Biochemist: The binder covers a patch of strands, loops and a short helix on the ferredoxin subunit of a betaproteobacterial non-heme iron oxygenase.

The target sequence: MNTNWTDLMPLTDSFEGEVVRVELANKNLAIYQINGKVYCTDNQCTHGNALLSDGVIDGYEIECPFHQGRFDIRDGRVMCDPAEKALKSYPILIKEDRIWVDLN

The starting 72-residue minibinder: LLEMQYLDEEYARVKFAFLQAKGYDVELFREGGYYYIRFLEPVSREEYRRIKREFRDFYRPYQRLMEALAAQ

In silico complex, binder last:
Amino acid sequence: MNTNWTDLMPLTDSFEGEVVRVELANKNLAIYQINGKVYCTDNQCTHGNALLSDGVIDGYEIECPFHQGRFDIRDGRVMCDPAEKALKSYPILIKEDRIWVDLN
Amino acid sequence: LLEMQYLDEEYARVKFAFLQAKGYDVELFREGGYYYIRFLEPVSREEYRRIKREFRDFYRPYQRLMEALAAQ
Repeated sequence: MNTNWTDLMPLTDSFEGEVVRVELANKNLAIYQINGKVYCTDNQCTHGNALLSDGVIDGYEIECPFHQGRFDIRDGRVMCDPAEKALKSYPILIKEDRIWVDLN
Repeated sequence: LLEMQYLDEEYARVKFAFLQAKGYDVELFREGGYYYIRFLEPVSREEYRRIKREFRDFYRPYQRLMEALAAQ
């Protein structure tokens, strides 16, 4: 097993078009499923004290619930104002019906 | 049961009030540095997605109003 991979959650708990949070000891993560593929970013919006798991998904974009800044779910890049700083995104591995993440 | 997590107290309290006004049976509590809203009855995933969109549409004009009032 690659020691860089962290077991997050069952794949069956992730649903198309939805975002769910996964809270680890030192990380709060957002897990998205779009067009059958799973993505992961930090859960806290870079603009303020908002959690993206409460946001609205529109295509490949997640809208921050506070100020409606948008980020691309696939790589975390800023898509519109007032967001200015990208989200950190993390590689995902699907193995044995579970979602794994590389936090480094 | 559905449980939502928040960092910001004011946002959580506004959303809690919004949900109560819509007739949802909800509980607001604080734990471990976060605020939580818990639905006390089942909510479908489809209804939850609708709630997210409805609150988003309410909250942006609400924020602008509050900011304008604070500037007076």

What is that surface like?

Structural biologist: It mixes charged residues, including Glu18, Arg21, Asp54 and Glu63, with nonpolar ones such as Leu51, Val56, Pro65 and Phe66. All structures and binding effects here are computed, not measured.

Biochemist: With the starting design as the current lead, what do the substitutions D8M and Q63M do?

Structural biologist: Predicted binding is weaker. In a binder loop, Met8 keeps contact with target Phe66 and adds Asn49. In the binder's second helix, Met63 touches Phe66 but cannot make glutamine's hydrogen bond to its backbone. Either substitution could be responsible.

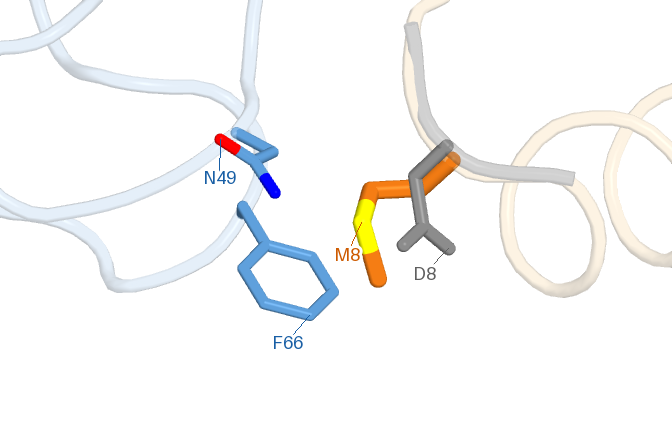
D8M beside target Asn49 and Phe66, with the old side chain gray, the new one orange and target residues blue. Throughout, dashed lines are the polar contacts of just the one model drawn; the description keeps to bonds found in a majority of the models.

Biochemist: What about R45N with R53G, both in the second helix?

Structural biologist: Predicted affinity is far lower. Binder Arg45 normally rests against target Phe15 and forms a salt bridge with Glu18, while binder Arg53 meets target Val56 and the Ile57 backbone. Losing these may matter, but the variant cannot be placed reliably.

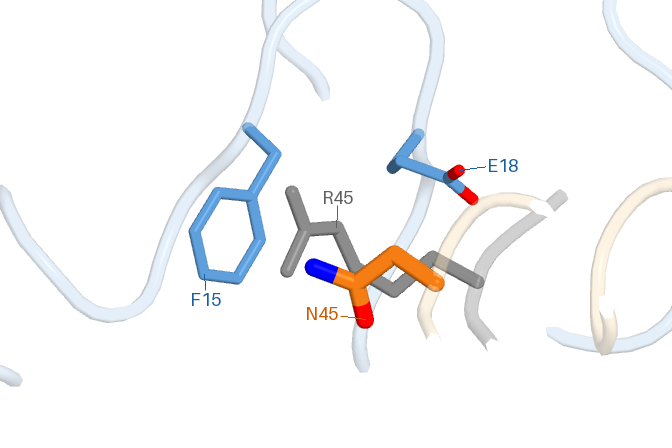
R45N with target Phe15 and Glu18.

Biochemist: And Q5H with R45A?

Structural biologist: Predicted binding is much weaker, and the binding position is uncertain. Gln5, in the binder's first strand, hydrogen-bonds to target Arg21, Glu23 and Asn28. Histidine may not reproduce that network, and alanine cannot pair with target Glu18.

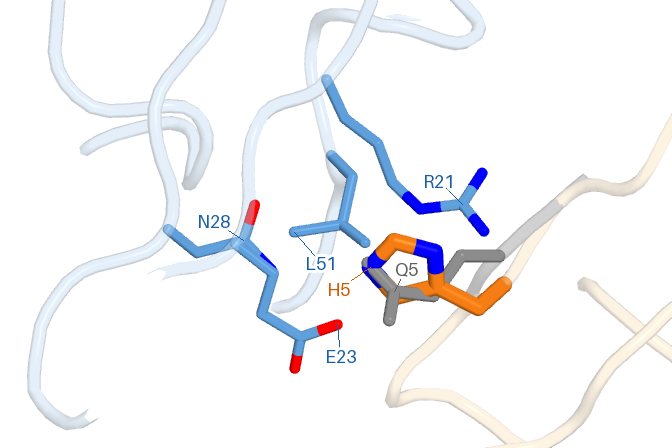
Q5H, overlaid on the earlier pose, with target Arg21, Glu23, Asn28 and Leu51.

Biochemist: How do K52R and R53L fare?

Structural biologist: They lower predicted affinity. In the binder's second helix, Lys52 hydrogen-bonds to the backbone of target Ser53 and Gly55; arginine keeps only the Ser53 bond. Binder Leu53 still touches target Val56 but loses the Ile57 bond. Those losses may outweigh contacts gained elsewhere.

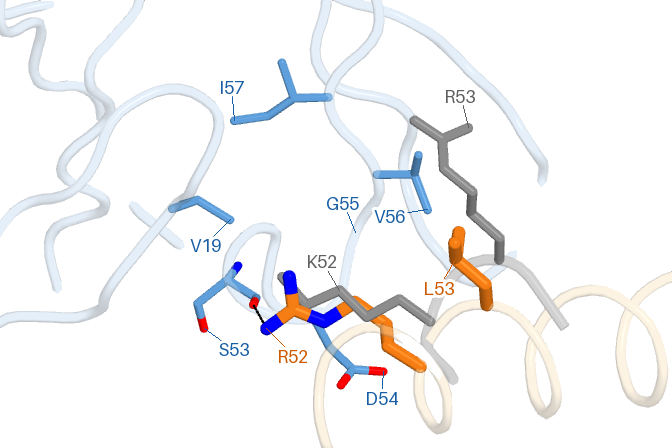
K52R and R53L with target Ser53 through Ile57.

Biochemist: What does K15P do in the first helix?

Structural biologist: Predicted affinity is about the same. Lysine's salt bridge to target Asp54 gives way to proline contact with Phe66. Nearby contacts rearrange, perhaps compensating, but the substitution is not kept.

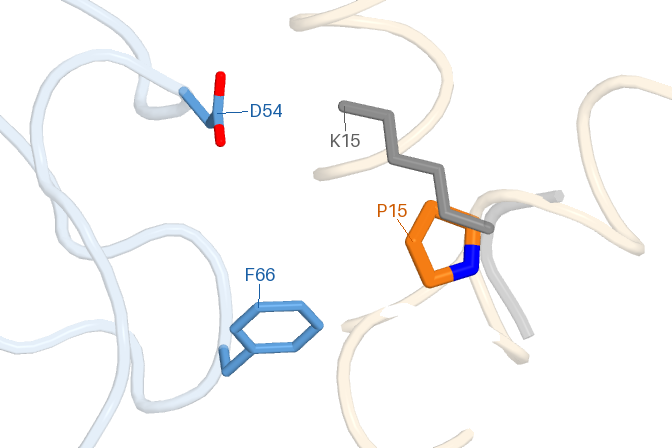
K15P with target Asp54 and Phe66.

Biochemist: And R49Q, in the second helix?

Structural biologist: Predicted binding is essentially unchanged. Glutamine lies against target Glu18 without arginine's salt bridge, and binder Glu3 loses its bridge to target Arg21. Neither seems essential in this variant. The current lead stays.

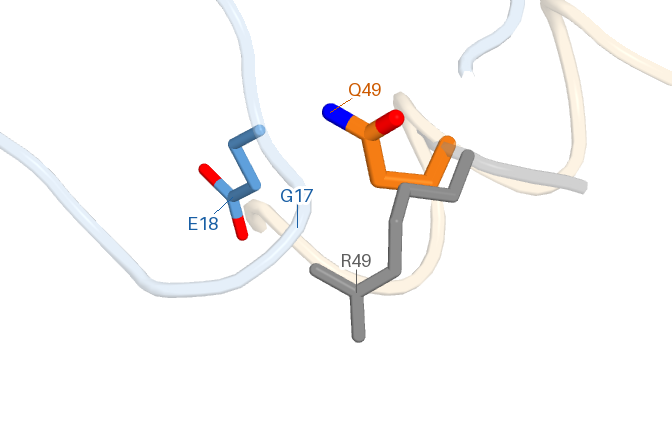
R49Q with target Gly17 and Glu18.

Biochemist: What happens with Y34L, in the third strand?

Structural biologist: It weakens predicted binding. The tyrosine hydrogen-bonds to target Asn28 and leans on Leu51. Leucine, shorter and lacking a hydroxyl, makes no lasting contact, and some nearby bonds to target Arg21 also disappear.

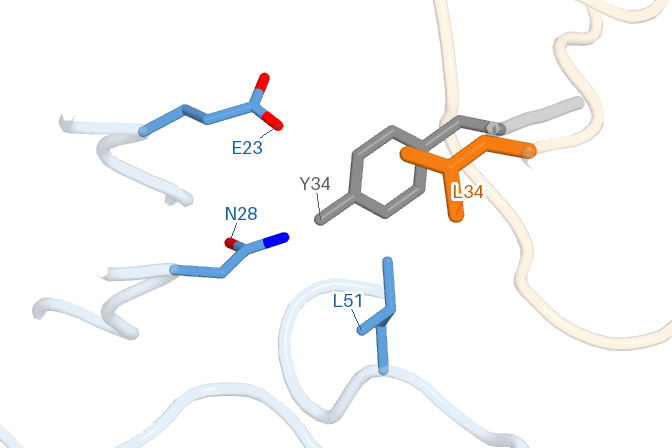
Y34L with target Glu23, Asn28 and Leu51.

Biochemist: And Y59W, in the second helix?

Structural biologist: Predicted affinity is higher, and this variant becomes the current lead. Tyrosine only grazes target Pro65 and Phe66, whereas tryptophan nestles against Phe66 and hydrogen-bonds to its backbone. A larger ring carrying an NH donor plausibly serves both roles. Binder Tyr48 also gains a bond to target Asp54.

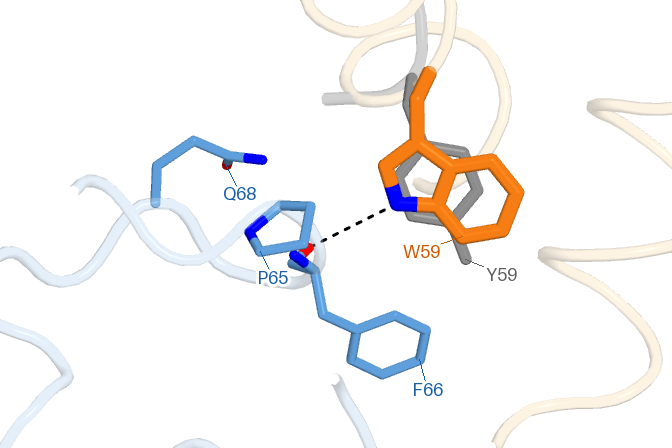
Y59W with target Pro65, Phe66 and Gln68.

Biochemist: With binder Trp59 in place, what does Y34L do?

Structural biologist: Again, predicted binding is weaker. Leucine merely brushes target Glu23, giving up the contacts with Asn28 and Leu51.

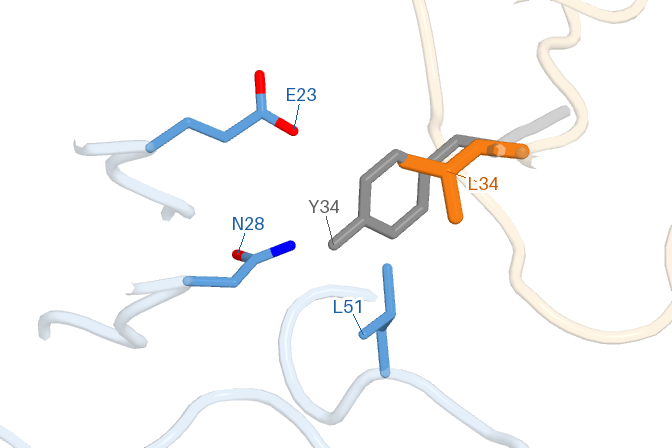
Y34L near target Glu23, Asn28 and Leu51.

Biochemist: How about K15Y with A21E, both in the first helix?

Structural biologist: The pair has lower predicted affinity. Binder Tyr15 loses the salt bridge to target Asp54 and, unlike proline, finds no replacement contact. Binder position 21 stays off the interface, though an indirect effect is possible.

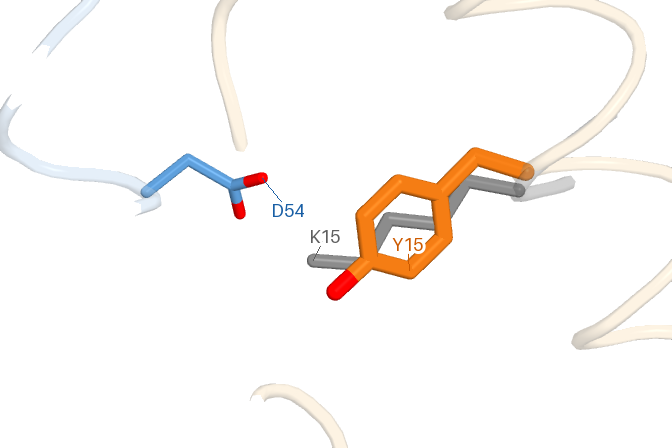
K15Y with target Asp54.

Biochemist: And R45K with R53D?

Structural biologist: Predicted binding is far weaker, with no dependable placement to inspect. Lysine keeps the charge but may not match arginine's fit against target Phe15 and Glu18. Aspartate shortens the side chain facing target Val56 and brings negative charge toward an acidic surface.

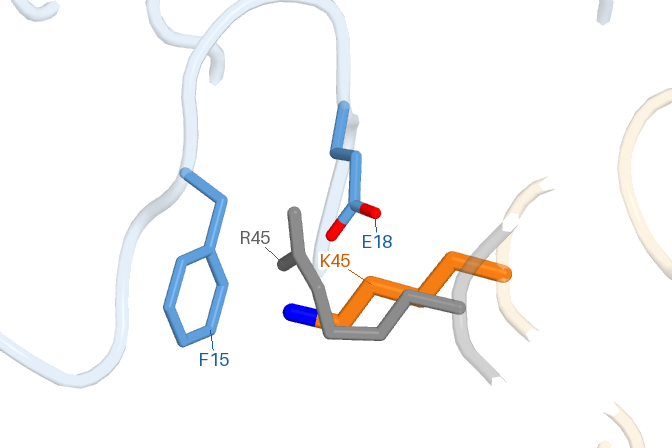
R45K with target Phe15 and Glu18.

Biochemist: What comes of Y6M with Y11F?

Structural biologist: Predicted binding is stronger, so both join Y59W in the current lead. Binder Tyr6 rests against target Asp54, while methionine only skims it and Leu51. In the binder's first helix, Phe11 keeps contact with target Pro65 and Phe66 but loses the hydroxyl's bond to Asp54. Binder Leu7 gains target Ala50, yet the contacts don't clearly explain the improvement, and neither substitution can be credited alone.

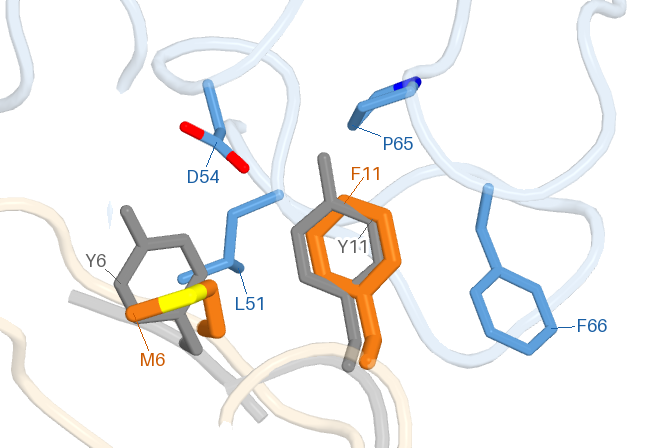
Y6M and Y11F with target Leu51, Asp54, Pro65 and Phe66.

Biochemist: And L7F, in the loop after the first strand?

Structural biologist: That lowers predicted affinity. Leucine sits among target Gln44, Asn49, Ala50 and Leu51. Phenylalanine loses Ala50, suggesting that a flat ring fits less well than a branched chain.

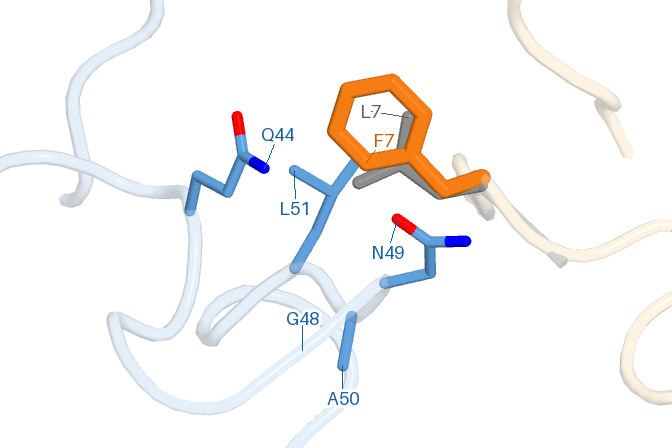
L7F with target Gln44 and Gly48 through Leu51.

Biochemist: What if Y34L comes with R60H?

Structural biologist: Predicted binding is weaker. His60, in the binder's second helix, keeps arginine's contact with target Gln68 and adds a hydrogen bond. Binder Leu34 again loses target Asn28 and Leu51, which could account for the result.

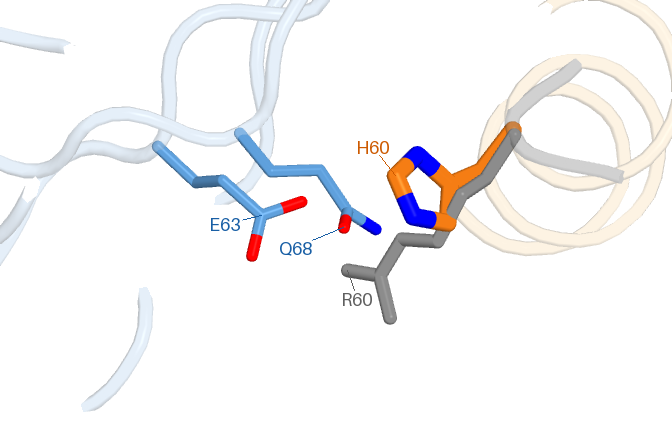
R60H with target Glu63 and Gln68.

Biochemist: And K15H with R49Y?

Structural biologist: This variant's predicted affinity is much lower. Binder His15 loses target Asp54. Binder Tyr49 touches target Glu18 and bonds to the Val19 backbone, but forms no salt bridge. Each bridge is dispensable in an earlier variant, so the cost may come from losing both or from these particular replacements.

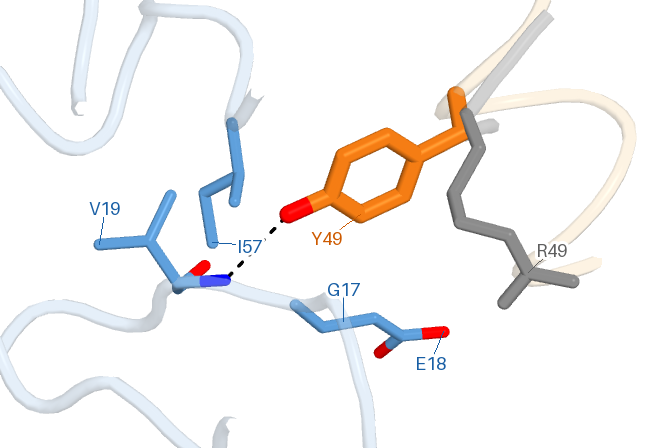
R49Y with target Gly17, Glu18, Val19 and Ile57.

Biochemist: How does Y34L fare with W59I?

Structural biologist: Predicted binding is far weaker. Neither new side chain holds on to the target, so the aromatic contacts with target Asn28, Leu51 and Phe66 go. The drop exceeds that of Y34L alone in earlier leads, consistent with binder Trp59 mattering.

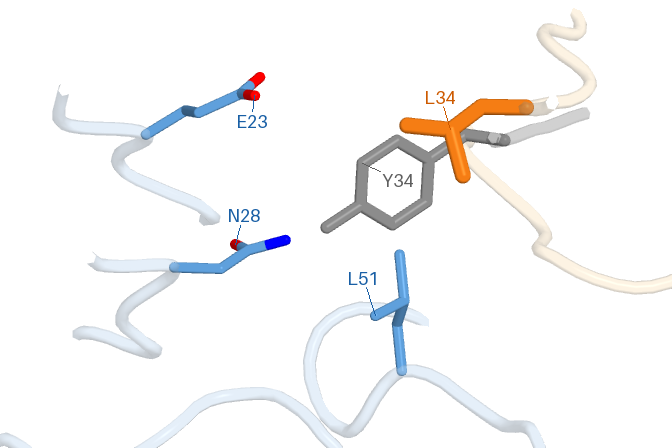
Y34L alongside target Glu23, Asn28 and Leu51.

Biochemist: What about E3R with Q5M, in the first strand?

Structural biologist: Predicted affinity is lower. Binder Arg3 keeps the backbone hydrogen bond to target Arg21, but reversing the charge removes the salt bridge. Binder Met5 still lies against target Arg21 and Leu51 without bonding to Glu23 and Asn28. This patch seems to prefer polar partners.

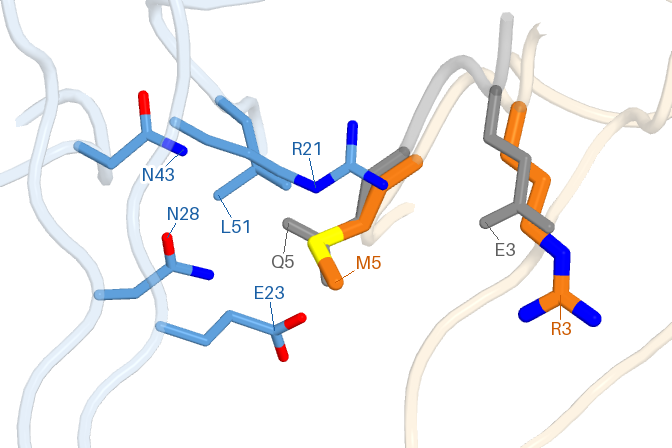
E3R and Q5M with target Arg21, Glu23, Asn28 and Leu51.

Biochemist: And M6R with R56Y?

Structural biologist: Together they make predicted binding much weaker. In the binder's second helix, Tyr56 trades a salt bridge with target Glu63 for a hydrogen bond and broader contact. Binder Arg6 has no stable partner, and the binder shifts, pulling its Glu3 and Gln5 off target Arg21.

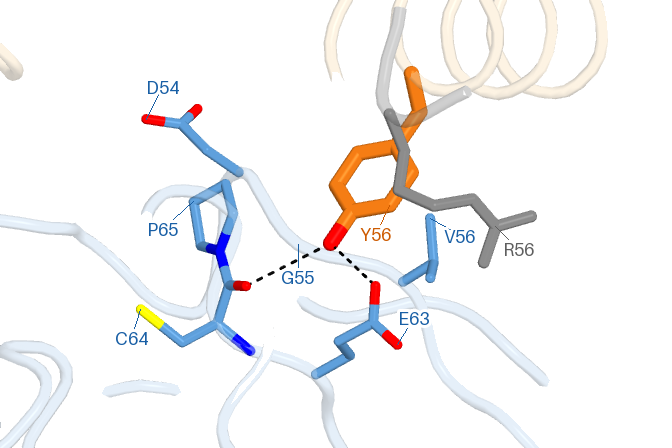
R56Y with target Gly55, Val56, Glu63, Cys64 and Pro65.

Biochemist: What about M6R with R53Q?

Structural biologist: Predicted affinity is again far lower. Binder Gln53 scarcely reaches target Val56, which arginine contacts, and the binder shifts with the same losses at target Arg21. That points to the shared M6R, although no variant isolates it.

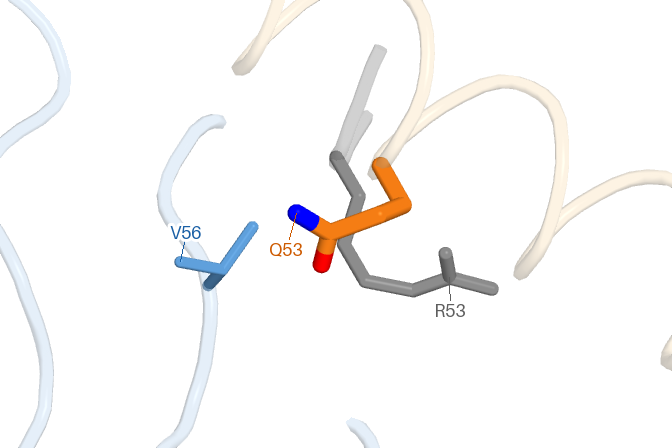
R53Q with target Val56.

Biochemist: Which design comes out best overall?

Structural biologist: The one carrying Y6M, Y11F and Y59W, with a confidently modelled interface and far higher predicted affinity than the start.

Its sequence: LLEMQMLDEEFARVKFAFLQAKGYDVELFREGGYYYIRFLEPVSREEYRRIKREFRDFWRPYQRLMEALAAQ

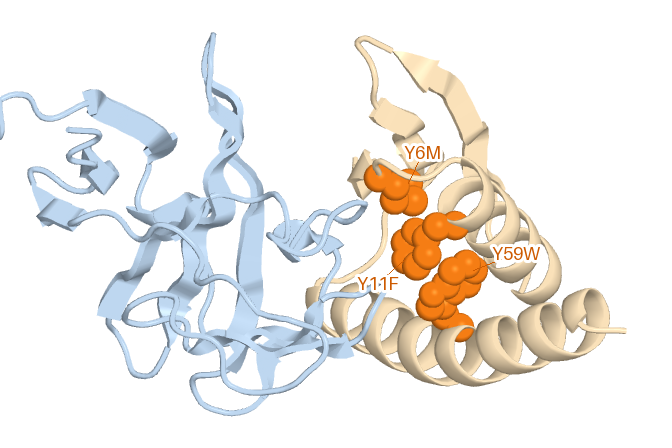
The final complex, with the target pale blue, the binder pale orange and substituted side chains as orange spheres.

Biochemist: So what does this target want from a binder?

Structural biologist: The predictions favor aromatic rings around target Phe66: tryptophan at binder position 59, which also bonds to the backbone, and phenylalanine at 11, supported only together with Met6. Around target Leu51, they favor binder Leu7 for shape and Tyr34 for its ring and bond to target Asn28. Binder Glu3 and Gln5 supply polar partners for target Arg21, Glu23 and Asn28.

Long basic side chains appear to suit the rest: binder Arg45 and Arg49 at target Glu18, binder Lys15 and Lys52 around target Asp54, and binder Arg53 and Arg56 around target Val56 and Glu63. Much of that evidence comes from paired substitutions, and binder positions 15 and 49 each tolerate a single change.

In the binder, the predictions argue against Leu34, Phe7, removing basic residues in pairs and probably Arg6. Extra contact does not reliably make up for a lost hydrogen bond or salt bridge.